Designing a nanobody against a Flammeovirgaceae response regulator

A glutamate sits on a helix of the target, a response regulator from Flammeovirgaceae, placing a negative charge beside a hydrophobic patch of isoleucine, methionine and valine. The binder is a nanobody that covers this site with its CDR loops and part of its framework. All structures and outcomes here are computed rather than measured, so read each binding effect as a prediction.

Target sequence: MDNNNYLIVEDQDIETMVTSRLIKKWFPDLVSTEKRNGKEALEYLSNSKNKFPGMIMVDLIMPIMDGFEFLERYDKTFHSKHPNTIVIVFTTSINPRDKTKALSFKCVSGFLEKPIGKDELMKVLK

Starting nanobody: QVQLVESGGRLVQTGGSLRLSCAASGDTIIIHYMGWFRQAPGKEREFVAAIYIRTGTTYYADSVAGRFTISRDNAKNTVALQMNSLKPEDTAIYYCAASVSSSSGYLTQYWGQGTQVTVSS

This is the structural model for those sequences.
Amino acid sequence: MDNNNYLIVEDQDIETMVTSRLIKKWFPDLVSTEKRNGKEALEYLSNSKNKFPGMIMVDLIMPIMDGFEFLERYDKTFHSKHPNTIVIVFTTSINPRDKTKALSFKCVSGFLEKPIGKDELMKVLK
Amino acid sequence: QVQLVESGGRLVQTGGSLRLSCAASGDTIIIHYMGWFRQAPGKEREFVAAIYIRTGTTYYADSVAGRFTISRDNAKNTVALQMNSLKPEDTAIYYCAASVSSSSGYLTQYWGQGTQVTVSS
Repeated sequence: MDNNNYLIVEDQDIETMVTSRLIKKWFPDLVSTEKRNGKEALEYLSNSKNKFPGMIMVDLIMPIMDGFEFLERYDKTFHSKHPNTIVIVFTTSINPRDKTKALSFKCVSGFLEKPIGKDELMKVLK
Repeated sequence: QVQLVESGGRLVQTGGSLRLSCAASGDTIIIHYMGWFRQAPGKEREFVAAIYIRTGTTYYADSVAGRFTISRDNAKNTVALQMNSLKPEDTAIYYCAASVSSSSGYLTQYWGQGTQVTVSS
């Protein structure tokens, strides 16, 4: 990771709070920004006043703009400009086609099932 | 649809204990997390505790760790929050929340109506 800032893109308050607390416990220096859907996340990433995150954790299922649409737009607009940003999909989907589709995006470095685990996250961060 | 009903909020003295309960009901439901948030007057709603329903793994805000215990009780789709060593700053409306999975794994968040906890000095 190029810096200690990371982005959580997740519409569920419990999921966001559990994820951020696990990561704070495991990696106390990481600082989260939290957005509730893909549209808010893209607006944040497009604002040059914001430091671009070293890691993005995005859920697949969200209102307004879901994770797949976010990944599609991210691939086209940000991935080549920020090749060191680690993009992780994290989800509870049991549909194996969701994993295949998520991993088809060039920007995606990992696919994690909720609840996330330390060892699984460390493997993607390396 | 899923409904969450909290119970157990009341007035207690500093140092006292209180147990909140939350029951989830609805059509076929698979719950991932249940938890508690609270909102004091003039403050933003803050996380209190959560439990992963499948494994029983628990998560706590720093301000309540060691004093509050979240548990899944013997009734299916019900959780409890045992609150010990209560302080005036624990005064708030306590909201139950749940992340509920569809058959496709999509999560929907539900909130209860809230139950008032008041801790007097």

Numbering is sequential along each chain, not by an antibody scheme. Each step changes the incumbent, the best binder so far.

Step 1. Would you expect His32Arg to help the binder engage the target?

Prediction: Yes, it should help. In CDR1, His32 rests against target Thr92. Arginine keeps that contact and adds a salt bridge to target Glu15, the helix glutamate, which plausibly explains the gain. His32Arg is carried forward.

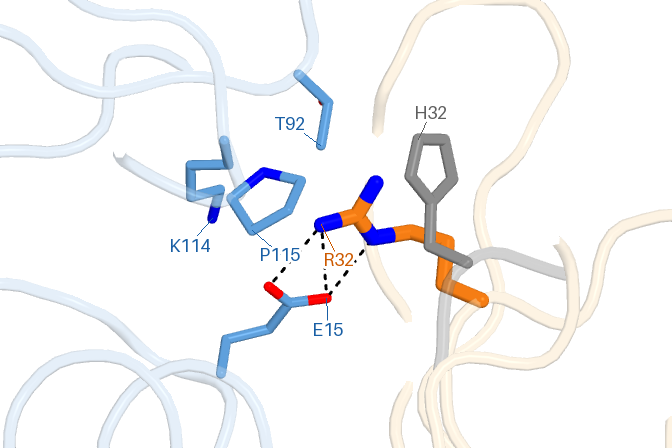
His32Arg, with the old side chain gray, the new one orange, and target Glu15, Thr92, Lys114 and Pro115 blue. Only one of the repeated predictions is pictured each time, with dashes for its possible hydrogen bonds; a bond that most other predictions lack is treated as absent in the text.

Step 2. Is the binder worse than the incumbent after Tyr33Phe?

Prediction: No, it should bind about the same. Either CDR1 ring lies against target Ile14, Glu15 and Val18, and phenylalanine also reaches Pro115. The hydroxyl appears dispensable, but the incumbent keeps Tyr33.

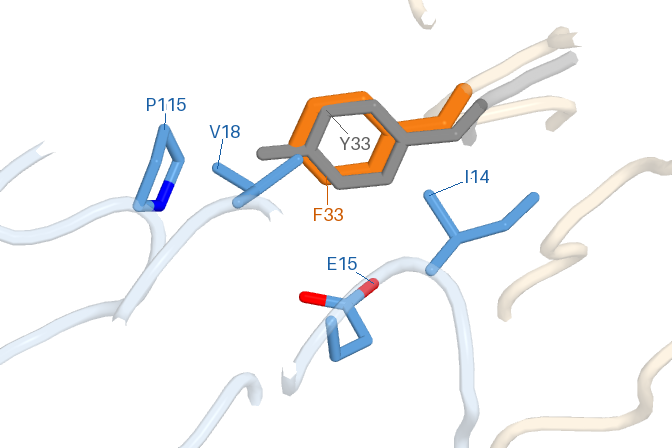
Tyr33Phe beside target Ile14, Glu15, Val18 and Pro115.

Step 3. Does Arg32Tyr + Tyr59Val + Gly105Gln + Leu107Asn leave binding unchanged?

Prediction: No, modelled binding goes down. Binder position 32 loses its salt bridge to target Glu15, and position 105 its backbone hydrogen bond to target Thr92. Binder Asn107 trades leucine's packing for a hydrogen bond to that threonine, while Val59 still meets the target helix. The lost bonds may matter, but no single change can be blamed. The incumbent stays.

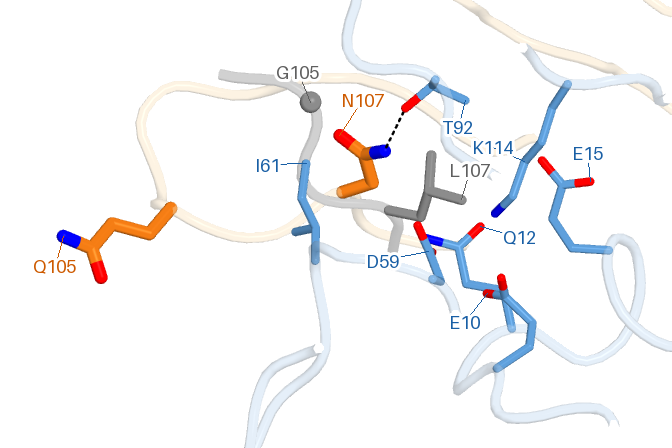
Leu107Asn and Gly105Gln near target Gln12, Glu15, Ile61 and Thr92.

Step 4. Rate Tyr33His: helps, hurts, or neutral?

Prediction: Neutral. Histidine stays against target Ile14 and Val18 and hydrogen-bonds to Glu15. Binder Arg32 meanwhile gives up that glutamate for the backbone of target Lys114. The exchanges may cancel, and Tyr33 remains.

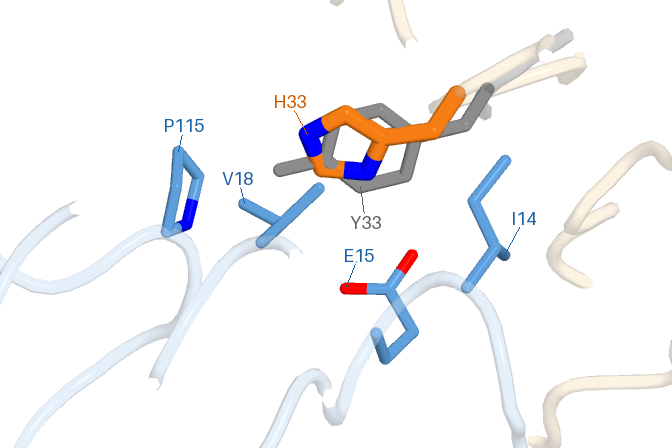
Tyr33His with target Ile14, Glu15, Val18 and Pro115.

Step 5. Does Arg32Lys weaken or strengthen binding?

Prediction: It is expected to weaken binding greatly. Arginine engages target Glu15 and Thr92, whereas the lysine variant cannot be placed reliably on the target, leaving no contacts to interpret. Positive charge alone seems insufficient, and Arg32 stays.

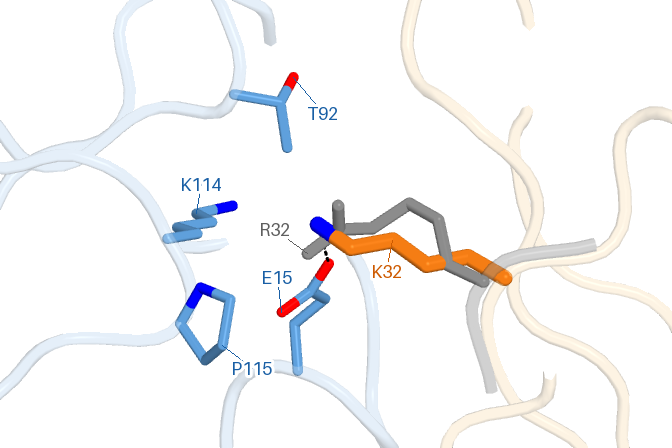
Arg32Lys near target Glu15, Thr92, Lys114 and Pro115.

Step 6. Should Leu107Glu be avoided?

Prediction: No, it boosts computed binding. In CDR3, Leu107 lies against target Gln12, Glu15 and Thr92, while glutamate only grazes target Asp11. The loop loses several other contacts, although binder Val100 gains a backbone hydrogen bond to target Gln12 and binder Gln109 meets target Ile14. These contacts do not explain the improvement. Leu107Glu joins the incumbent.

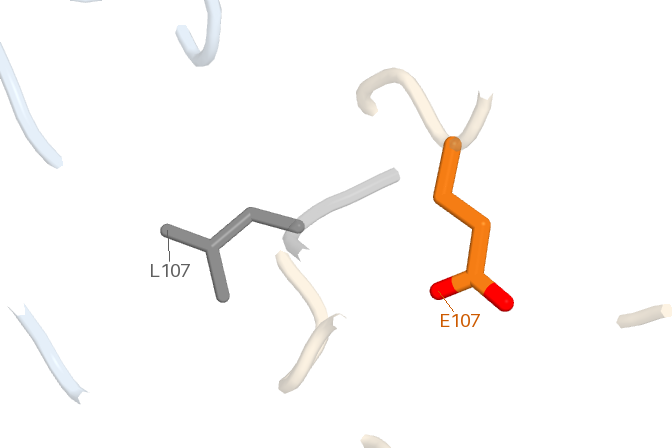
Leu107Glu, with the old binder laid onto the new pose and no target residue near enough to draw.

Step 7. With binder Glu107 in place, would you expect Arg32Lys to help engagement?

Prediction: No, it should hinder engagement severely. Lysine retains the salt bridge to target Glu15 and the contact with Thr92, but its charge lies near that of target Lys114. Binder Ser99 also loses its hydrogen bond to target Glu15. Arginine's longer reach and more spread-out charge may better suit an acid with a basic neighbor. The change is dropped.

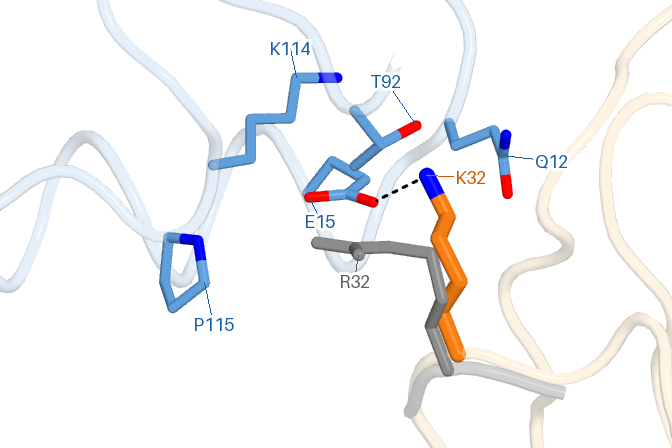
Arg32Lys among target Gln12, Glu15, Thr92 and Lys114.

Step 8. Is the binder worse than the incumbent after Arg32Tyr + Tyr33Phe + Ser103Arg + Thr108Arg?

Prediction: Yes, it should bind far worse. The pose shifts, and binder Tyr32 offers target Glu15 a hydrogen bond in place of a salt bridge. Binder Arg103 and Arg108 pair with target Asp98 and Asp11 respectively, and the ring at binder position 33 keeps its packing. Losing Arg32 is a plausible cause, though this step does not isolate it. None of the changes is kept.

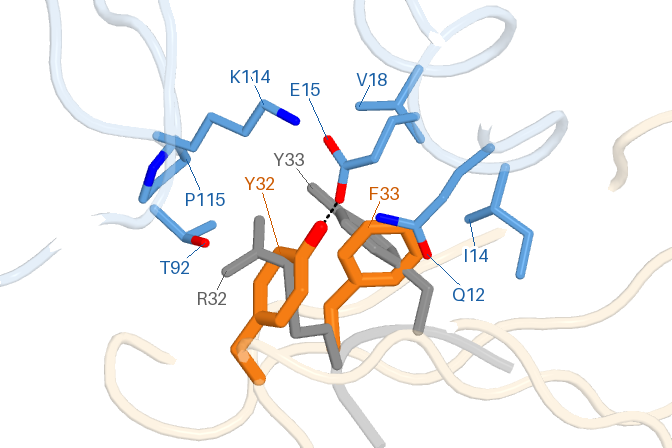
Arg32Tyr and Tyr33Phe beside target Ile14, Glu15, Val18 and Thr92.

Step 9. Does Thr108Arg alone leave binding unchanged?

Prediction: Yes, modelled binding is essentially unchanged. Threonine in CDR3 only brushes target Asp11. Arginine forms salt bridges with target Asp11 and Asp59 and hydrogen-bonds to the backbone of Ile61. The cost of stripping water from these charges and ordering a flexible side chain may offset the new bonds. Thr108 stays in the binder.

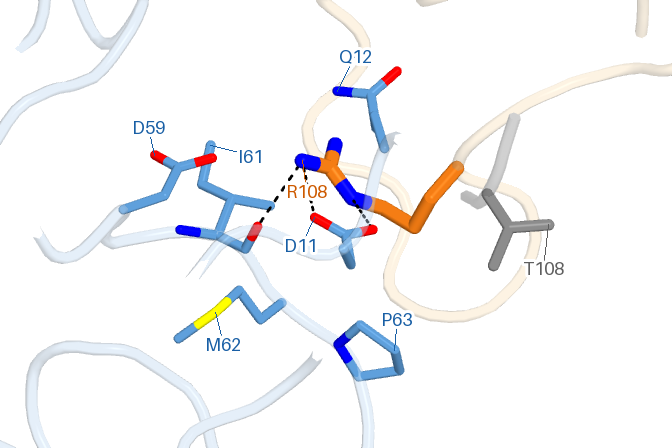
Thr108Arg with target Asp11, Gln12, Asp59 and Ile61.

Step 10. Rate Ser99Leu: helps, hurts, or neutral?

Prediction: Neutral. This CDR3 serine touches target Gln12 and hydrogen-bonds to Glu15. Leucine loses the bond but extends the packing to target Ile14, apparently an even trade. The incumbent stands.

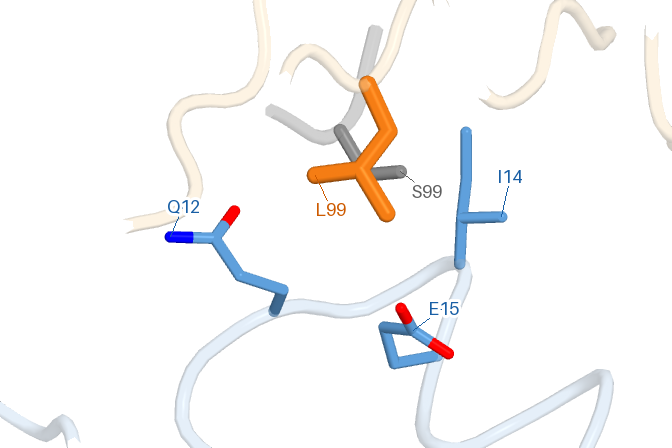
Ser99Leu beside target Gln12, Ile14 and Glu15.

Step 11. Does Tyr52Leu + Ser99Leu + Tyr106Arg + Gln109Thr weaken or strengthen binding?

Prediction: It should strengthen binding. In CDR2, Leu52 largely withdraws from target Pro115. In CDR3, Leu99 adds contact with target Ile14, and Arg106 rests on target Ile61 where tyrosine had no lasting partner. Binder Thr109 hydrogen-bonds to target Gln12, replacing glutamine's bonds to the backbone of target Asp13 and Ile14.

The backbones of binder Gly105 and Glu107 now bond to target Thr92 and Gln12 respectively, although Glu107 also approaches the like charge of target Glu10. A better-seated CDR3 may explain the gain, but the credit belongs to the set. All four changes are carried forward.

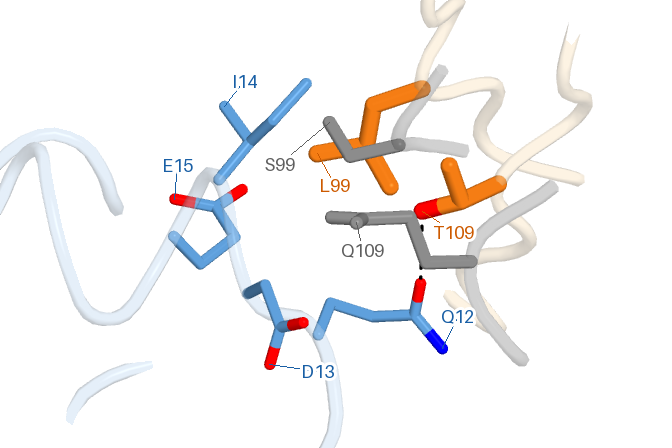
Ser99Leu and Gln109Thr with target Gln12, Asp13, Ile14 and Glu15.

Step 12. Should Tyr33Met + Ala50Tyr + Tyr59Glu + Leu99Trp be avoided?

Prediction: Yes, expected binding drops sharply. Binder positions 33 and 99 both leave target Ile14, and binder Glu59 abandons target Val18 and Leu22 for a salt bridge with Lys25. The pose shifts, moving binder Arg32 from target Glu15 to Glu113. The bulk added at binder positions 50 and 99 may force that move, though no change is isolated. The set is discarded.

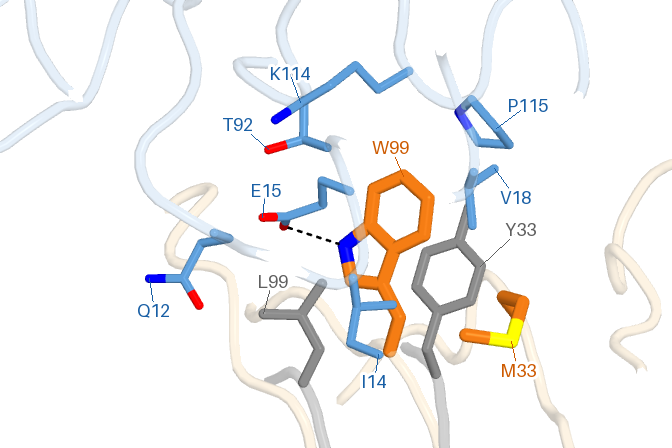
Leu99Trp and Tyr33Met near target Ile14, Glu15, Val18, Lys114 and Pro115.

Step 13. Would you expect Thr108Arg to help the present incumbent engage the target?

Prediction: No, modelled engagement seems unaffected. Both side chains merely skim target Gln12. The salt bridges of step 9 do not form, suggesting that they depend on the surrounding loop. The change is not adopted.

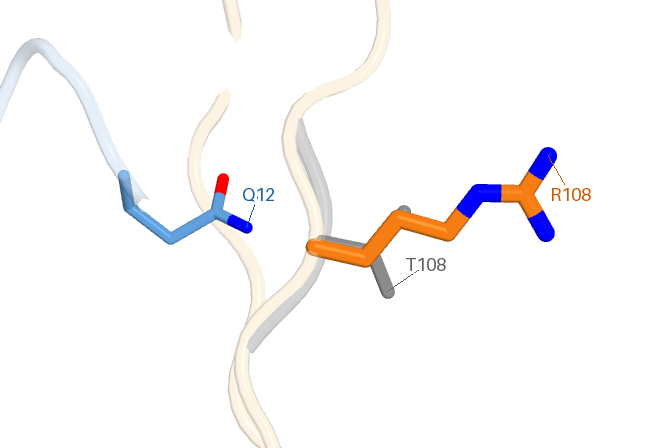
Thr108Arg beside target Gln12.

Step 14. Is the binder worse than the incumbent after Tyr33Asn + Ala50Met + Leu99Phe + Glu107His?

Prediction: Yes, it should bind much worse. In the incumbent, Tyr33 and Leu99 cover target Ile14, with binder Ala50 at its edge, and binder Glu107 forms a salt bridge with target Lys114. The variant has no dependable bound arrangement, so contacts cannot show which change does the harm. The incumbent is retained.

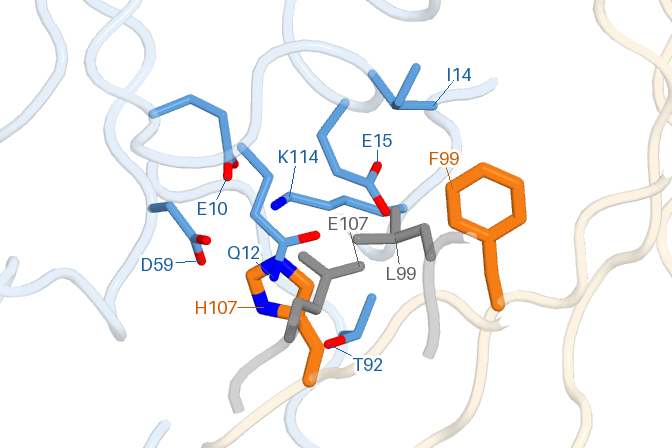
Glu107His and Leu99Phe among target Glu10, Gln12, Ile14, Glu15 and Lys114.

Step 15. Does Ser103Arg leave binding unchanged?

Prediction: Yes, computed binding is about the same. Neither side chain at this CDR3 position holds a contact with the target, and the pairing with target Asp98 from step 8 is absent. The binder keeps Ser103.

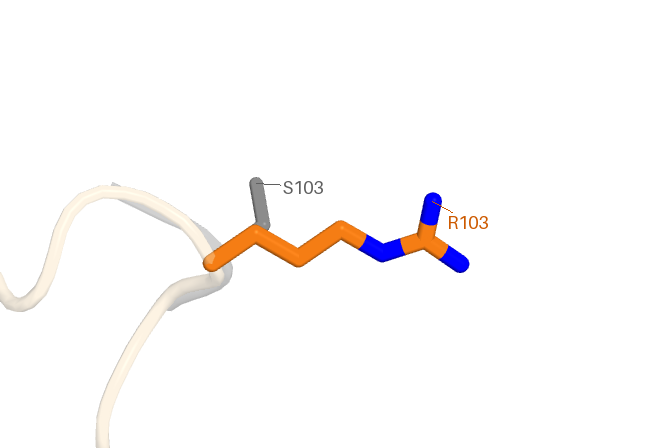
Ser103Arg, with no target residue close enough to draw.

The best design overall carries His32Arg + Tyr52Leu + Ser99Leu + Tyr106Arg + Leu107Glu + Gln109Thr. It is predicted to bind far better than the starting nanobody, and its interface is modelled with confidence.

Final nanobody: QVQLVESGGRLVQTGGSLRLSCAASGDTIIIRYMGWFRQAPGKEREFVAAILIRTGTTYYADSVAGRFTISRDNAKNTVALQMNSLKPEDTAIYYCAALVSSSSGRETTYWGQGTQVTVSS

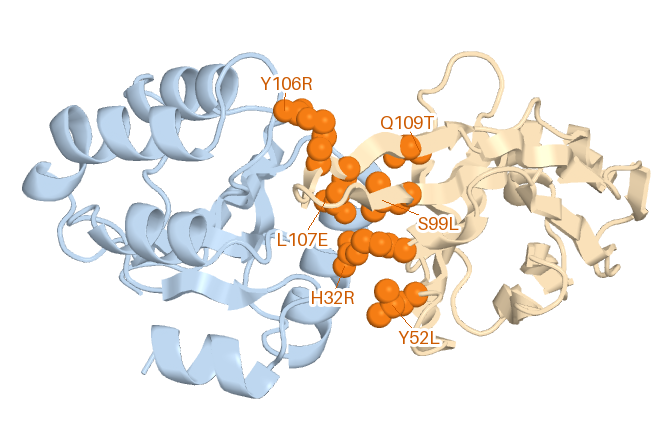
The whole final complex, with the target pale blue, the binder pale orange and side chains that differ from the start as orange spheres.

Against this target, the predictions favor arginine at binder position 32, paired with target Glu15 and resting on Thr92. They favor a ring at binder position 33 over target Ile14 and Val18, with tyrosine, phenylalanine and histidine faring alike. Binder Phe37, Phe47 and Tyr59 cover more of the helix, and binder Asp62 pairs with target Arg21 and Lys24, though none of these is tested alone.

In CDR3, the favored combination is Leu99 against target Ile14, Arg106 against target Ile61, and Thr109 bonded to target Gln12, with the Gly105 backbone holding target Thr92. Glutamate is favored over leucine at binder position 107, where it ultimately pairs with target Lys114 despite nearby acids.

The predictions argue against lysine at binder position 32, and against combinations that remove Arg32 or that enlarge positions 50 and 99 while stripping the ring from 33. Extra arginines at binder positions 103 and 108 bring no expected gain, even when new salt bridges form.